Mutating an antibody Fv against a PepSY-like protein

The target was the beta-lactamase-inhibitor-like PepSY-like domain-containing protein of Sutterella megalosphaeroides: MADAVPEVVRAYVQTTFGDIPRIEWDFDEDTNTFEADFELAGDREVELRIRPDGTLFSAKEDVPASEIPEYVKAAALKEIPGARILGANKLTDRTGTVLWDVGLRATNNGRFYRNVRIPEQQLKR

The starting heavy (HC) and light (LC) chains, each numbered sequentially, were: VH: EVQLVESGGGLMRPGGSLKLSCAASGFKIDSYSMSWVRQTPEKRLEWVAYISHKTNRKYYADTEKGRFTISRDNAKNTLYLQLSSLKIEDTAMYYCVREDNSDYTFDYWGQGTSVTVSS VL: DIKMTQSPSSMYASLGERVTFTCKASQDIKNFLSWFQQRPGKSPKTLIYRASNLFDGVPSRFSGSGSGQDYSLTISSLEYEDMGVYFCLQDYAFPFTFGGGTKLELK

The predicted pose of the binder on its target:
Amino acid sequence: MADAVPEVVRAYVQTTFGDIPRIEWDFDEDTNTFEADFELAGDREVELRIRPDGTLFSAKEDVPASEIPEYVKAAALKEIPGARILGANKLTDRTGTVLWDVGLRATNNGRFYRNVRIPEQQLKR
Amino acid sequence: EVQLVESGGGLMRPGGSLKLSCAASGFKIDSYSMSWVRQTPEKRLEWVAYISHKTNRKYYADTEKGRFTISRDNAKNTLYLQLSSLKIEDTAMYYCVREDNSDYTFDYWGQGTSVTVSS
Amino acid sequence: DIKMTQSPSSMYASLGERVTFTCKASQDIKNFLSWFQQRPGKSPKTLIYRASNLFDGVPSRFSGSGSGQDYSLTISSLEYEDMGVYFCLQDYAFPFTFGGGTKLELK
């Protein structure tokens, strides 16, 4: 798989994230995109979907609770007061728009997990 | 071509168990978040369960608390819903649904499999 | 849980008419609102996502609008194949919740 990845696609990762020592590559036939999976420092897992021409289709970054920006946590807790934040996914679409998908555990029901989706463009920093 | 084909539904008594399957083709099931959605006899749609693609985090509707389990087998490219402690209220058409990984919305629905719970 | 209220529950309309369905959320859902069409005997099909974006392959006579708690789906000129039930969904927060549906019937 890695040998079949176009150079322009590999260049996207290099330009955006620098030298990444281990990238797991795959291909999604439905979207016609190359999938790159790798880790950044601080146990931040990244998944990119990149078109054959090197343009971004989507990005997903797992962000542990300790690394979530405070303005994102505040927005999530405003929606579900008293919940415990477990972590978030930072999602980037093909236009560069960022969405935070924040995972929470509701205090009234400790067995059920909830998510709140928070568009970054609508947040006050 | 993306296809989702559910199976495993049937007629059950209250308290029974049943495992629903959803065979996926045209995409890799571990590359997409997936849901089960059911349609009651009154035609109301109810979201049941969700599994995230990369982390396999699982979320459930409150009404299915502790009774249902969502899972997948990447080698078989198949999503599952284990139904336990079935109630008459669980009678519905069960749909397998894929979440788009760019726009984060339900994009493809299966044809459904019917579950009837009656005494 | 976020409650989604659709109105009307049913309507009759003629071919060529402009029809509008509404969906009200019990709280601000930040445009995380989708619309689905279910034709008789079929599974639901996605029409609109993120309040106003037309899903691929959906005819341009369909459009979505709204923000905050109030959302609408419009069919600019009704066609025979538009008969069915229309559902809205909020996917802002778990648990995801659907509206009760609007049944569209032709006169």

Every structure, and every gain, loss or lack of change described here, was computed rather than measured.

Step 1 combined HC Arg98Gly, HC Tyr104Arg and LC Asp91Tyr. Arg98 had formed a salt bridge with target Asp30, and Tyr104 had packed against target Leu91. Tyr104 and Asp91 both made backbone hydrogen bonds with target Arg117, which Asp91 also paired with by charge. The variant scored below the starting design and could not be placed reliably on the target. Removing two salt bridges probably contributed.

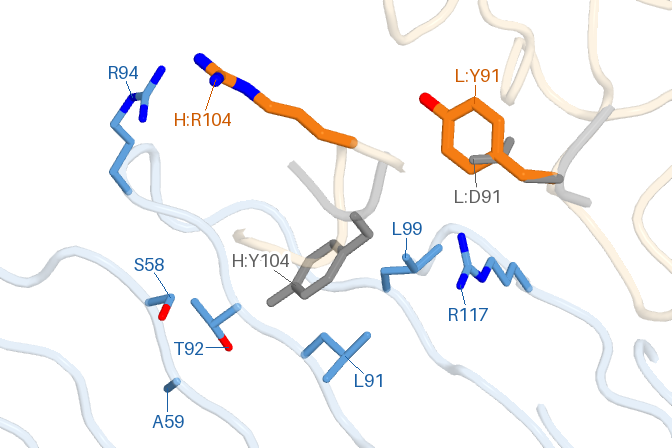
HC Tyr104Arg and LC Asp91Tyr overlaid on the earlier pose near target Leu91 and Arg117, with old side chains gray, new ones orange and target residues blue. Here and below, any dashes link polar atoms that lie close in one sampled model; some don't hold up in repeat predictions, and the text doesn't count them.

Step 2 made HC Asp103Tyr in CDR-H3, where the aspartate had paired with Arg94 in a target loop. The modelled interaction got weaker, and the pose was uncertain. Losing the charge pair was a plausible cause in this setting.

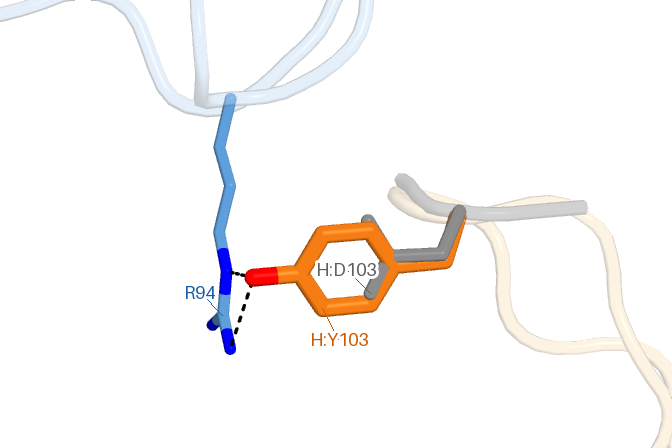
HC Asp103Tyr beside target Arg94.

Step 3 joined HC Tyr32Ile, Asp103Asn and Tyr104Lys. Tyr32 had packed against and hydrogen-bonded to target Asp28, while the other two held target Arg94, Leu91 and Arg117. This design ranked far worse, with no dependable pose. Removing an acid and adding a lysine near two target arginines may have been unfavorable.

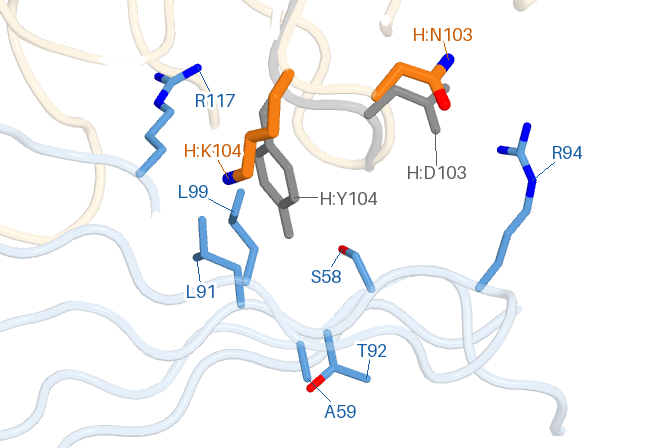
HC Tyr104Lys and Asp103Asn overlaid on the earlier pose near target Leu91, Arg94 and Arg117.

Step 4 changed CDR-L3 with LC Asp91His and Tyr92Val. Beside the salt bridge from Asp91 to target Arg117, Tyr92 had hydrogen-bonded to the target's helical Glu79 and lain against Val116 and Arg117. The pair was predicted to bind much more weakly. No reliable structure emerged, but a loosened grip on Arg117 was a reasonable explanation.

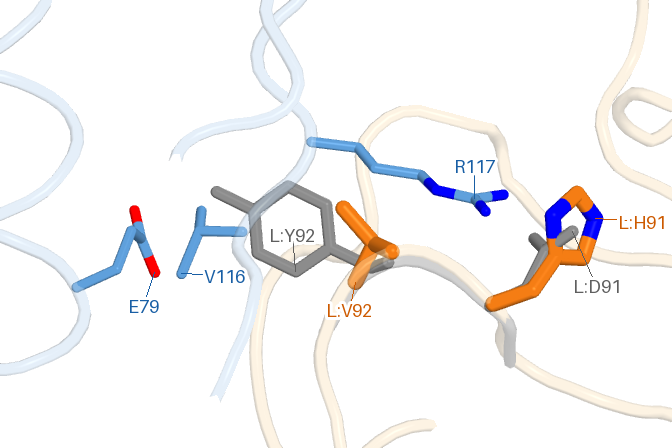
LC Asp91His and Tyr92Val overlaid on the earlier pose near target Glu79, Val116 and Arg117.

Step 5 introduced HC Ser102Asp with LC Phe32Tyr and Phe96Tyr. Ser102 had rested on target Phe57, Phe32 had covered target Leu99, Arg117 and Pro119, and Phe96 had only grazed Arg117. The result scored far below the start, and its placement was unresolved. All three mutations added polarity, which may have disturbed packing, though none was tested alone.

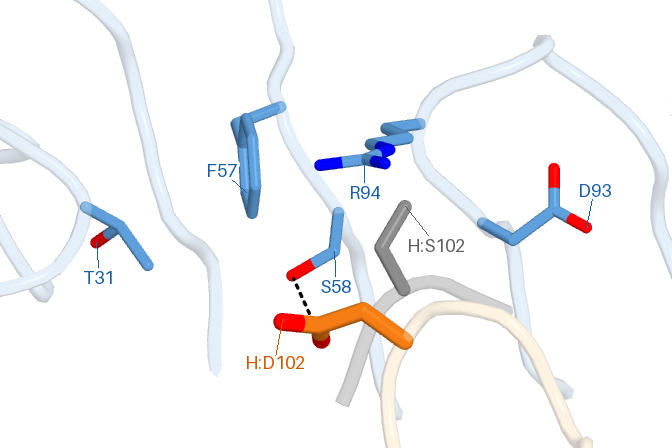
HC Ser102Asp near target Phe57, Asp93 and Arg94.

Step 6 comprised HC Lys28Leu, HC Tyr104Gln and LC Phe96Lys. Lys28 had made a salt bridge with target Asp26, Tyr104 had contacted target Leu91, and Phe96 had sat near target Arg117. The variant ranked worse and gave no trustworthy pose. The lost charge pair, the missing ring or a lysine near Arg117 could each have been responsible.

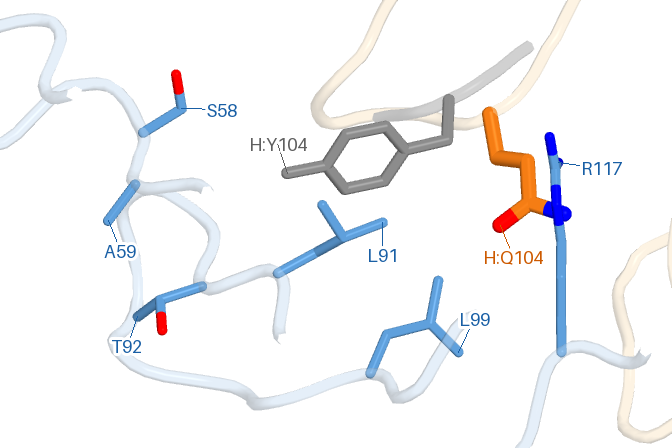
HC Tyr104Gln overlaid on the earlier pose near target Leu91, Leu99 and Arg117.

Step 7 tested HC Ser102Pro alone, at the contact with target Phe57. The modelled interaction became much weaker, leaving the pose in doubt. Proline restricts the backbone and lacks an amide hydrogen, so it may have distorted CDR-H3.

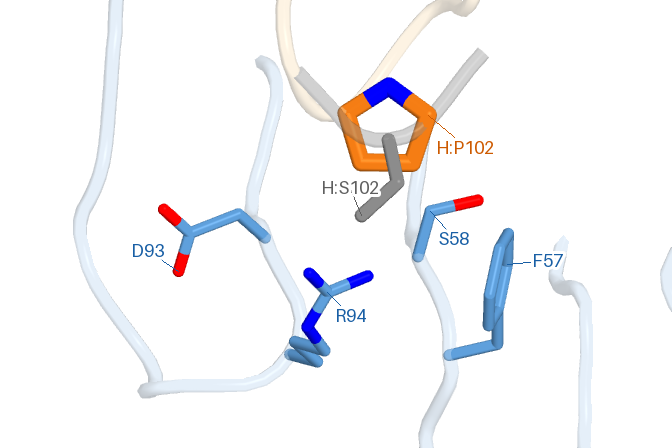
HC Ser102Pro overlaid on the earlier pose near target Phe57 and Arg94.

Step 8 paired HC Lys54His with Tyr104Phe. Lys54 had bonded to target Asp37 and the Val46 backbone, and Tyr104 had leaned on target Leu91. The design scored below the start, again without a settled pose. Histidine, being shorter and mostly neutral, probably replaced the lysine's salt bridge poorly, although the tyrosine hydroxyl may also have mattered.

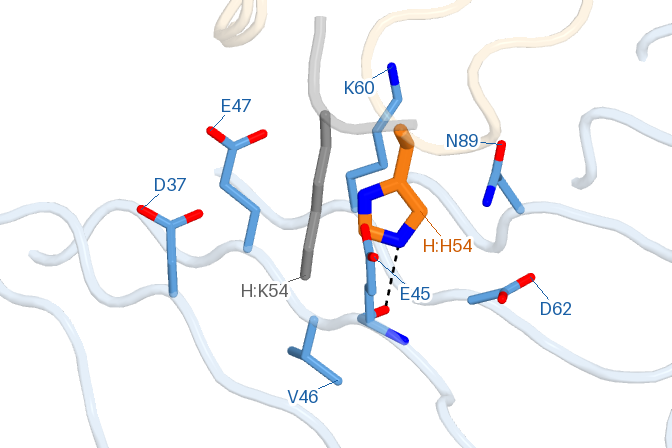
HC Lys54His near target Asp37, Val46 and Glu47.

Step 9 brought together HC Tyr32Ile, LC Phe32Trp and LC Phe94Pro. The first two sites had touched target Asp28 and the patch around target Leu99, while Phe94 had packed on target Arg114 and Asn115 and bonded to them through its backbone. Binding was predicted to be far weaker, and no pose was convincing. Proline cannot donate a backbone hydrogen bond, which offered one possible reason. The starting design remained the current lead.

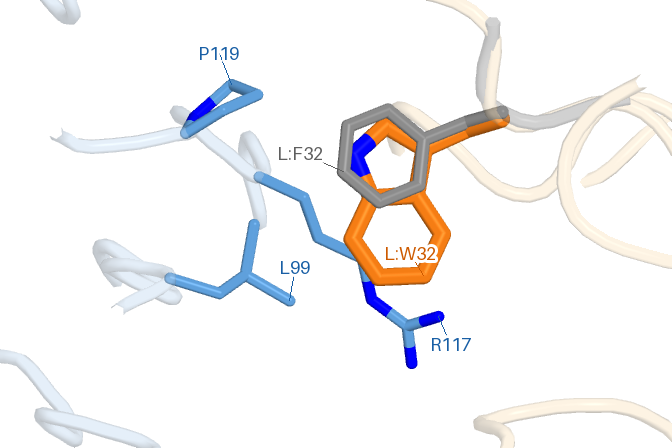
LC Phe32Trp overlaid on the earlier pose near target Leu99, Arg117 and Pro119.

Step 10 made LC Phe94Thr, replacing the ring that lay against target Arg114 and Asn115. This variant ranked far better and became the current lead. Threonine kept the backbone bonds and added hydrogen bonds to Arg114 and the Asn115 backbone, suggesting that a small hydroxyl-bearing side chain suited this polar strand. Elsewhere, a few HC contacts were lost, while salt bridges appeared from HC Glu64, HC Asp100 and LC Arg50 to target Arg111, Arg94 and Asp93, respectively.

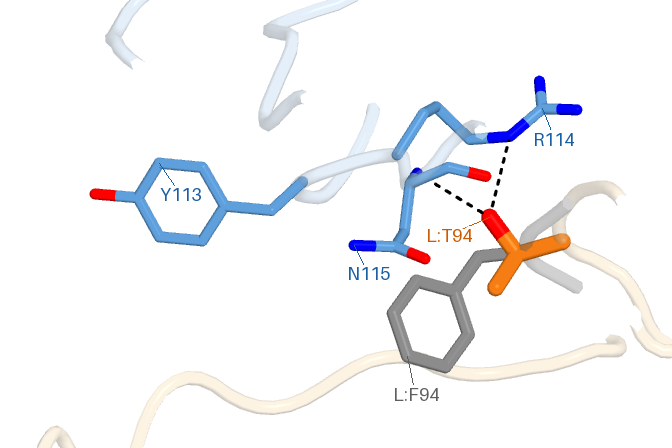
LC Phe94Thr beside target Tyr113, Arg114 and Asn115.

Step 11 added HC Arg57Trp and Ser102Gln. In the current lead, Arg57 had packed against target Tyr113, and Ser102 had hydrogen-bonded to target Arg94. The modelled interaction got stronger, and both mutations were kept. Trp57 lay on target Gly87, Ala88 and Gly103, whose small size probably left room for a flat ring. Gln102 reached the backbones of target Phe57 and Arg94 and packed against both residues and Asp93. Either could have driven the gain, which came despite lost salt bridges, including that between HC Asp103 and target Arg94.

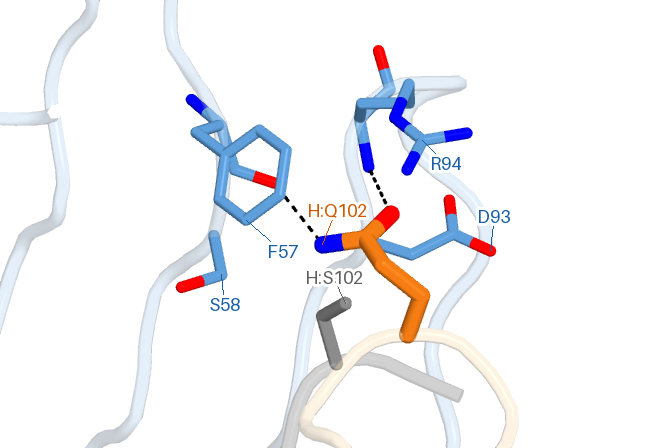
HC Ser102Gln among target Phe57, Asp93 and Arg94.

Step 12 combined HC Asn56Lys, Asn101Asp and Asp103Tyr. Neither Asn56 nor, by now, Asp103 had a stable contact, and Asn101 only brushed target Arg49, Phe57 and Ser58. Predicted to bind more tightly, this variant became the current lead. Lys56 paired with target Asp62, Asp101 paired with target Arg49 and hydrogen-bonded to Ser58, and Tyr103 hydrogen-bonded to target Arg94. Complementary charges at underused positions were a likely source of the gain. Unlike in step 2, Asp103Tyr had no salt bridge to break, though its companions may simply have outweighed a cost.

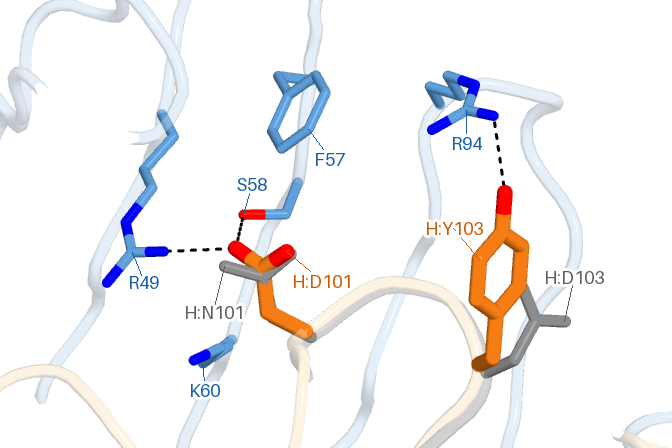
HC Asn101Asp and Asp103Tyr near target Arg49, Ser58 and Arg94.

Step 13 tried LC Phe96Leu, where the ring had made only glancing contact with target Asn115 and Arg117. The variant scored level with the current lead and was not adopted. Leucine made no lasting contact, and bonds around LC Thr94 rearranged, so the ring had apparently contributed little directly.

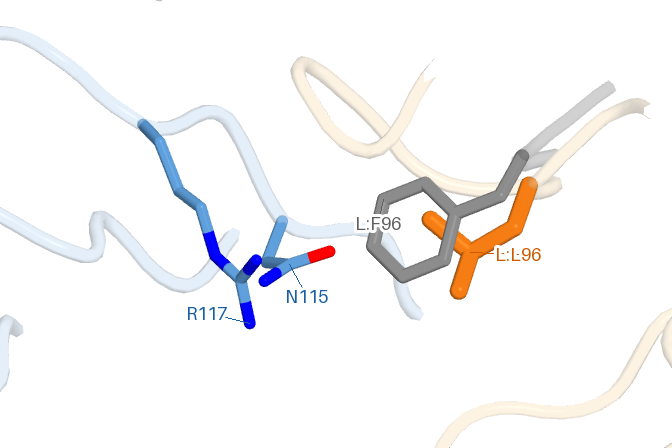
LC Phe96Leu near target Asn115 and Arg117.

Step 14 made HC Tyr32Thr in CDR-H1. The tyrosine now packed against and hydrogen-bonded to both target Asp28 and Arg49. The mutant ranked worse and was set aside. Threonine merely skimmed target Lys60, and neighboring HC Ser31 lost its bonds to target Glu35 and Arg49. The shorter side chain probably could not span the gap.

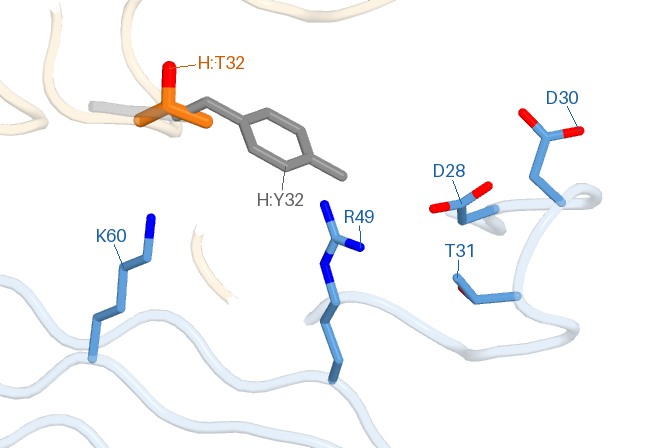
HC Tyr32Thr near target Asp28, Arg49 and Lys60.

Step 15 tested LC Tyr92Met, replacing the residue that contacted target Glu79, Val116 and Arg117. Predicted binding was essentially unchanged, and the current lead stood. Methionine retained the packing on Glu79 and the backbone bond to Arg117 but gave up the other contacts. The ring and hydroxyl therefore seemed dispensable, which cast suspicion on Asp91His or the short, branched valine in step 4.

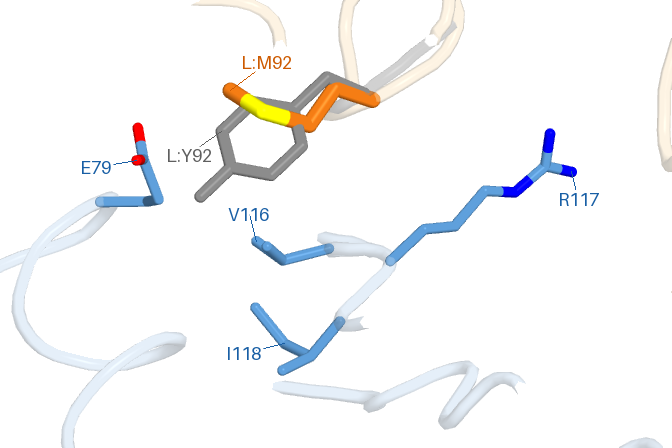
LC Tyr92Met near target Glu79, Val116 and Arg117.

The best design came from step 12 and ranked far better than the start, with a confidently modelled interface. It carried LC Phe94Thr and HC Asn56Lys, Arg57Trp, Asn101Asp, Ser102Gln and Asp103Tyr: VH: EVQLVESGGGLMRPGGSLKLSCAASGFKIDSYSMSWVRQTPEKRLEWVAYISHKTKWKYYADTEKGRFTISRDNAKNTLYLQLSSLKIEDTAMYYCVREDDQYYTFDYWGQGTSVTVSS VL: DIKMTQSPSSMYASLGERVTFTCKASQDIKNFLSWFQQRPGKSPKTLIYRASNLFDGVPSRFSGSGSGQDYSLTISSLEYEDMGVYFCLQDYATPFTFGGGTKLELK

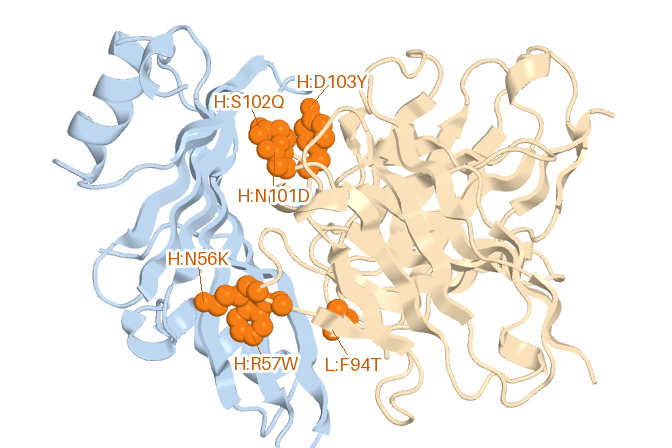
The final complex, with the target pale blue, the binder pale orange and mutated side chains as orange spheres.

Overall, the predictions favored a binder that hydrogen-bonded along the target strand from Arg114 to Arg117, with threonine at LC 94 giving the clearest single gain. They also favored matched charges: acids at LC 91 and HC 99 for target Arg117 and at HC 101 for target Arg49, and bases at HC 28, 54, 56 and 98 for target Asp26, Asp37, Asp62 and Asp30. The preferred design had tyrosine at HC 32, a long neutral amide at HC 102, and aromatic rings at HC 57, HC 104 and LC 32 over the target's glycines and leucines, although most of these choices were never isolated. LC 92 tolerated methionine and LC 96 leucine. The predictions argued against proline at HC 102, shortening HC Tyr32 and removing established salt bridges, and, less directly, against placing positive charge near target Arg117.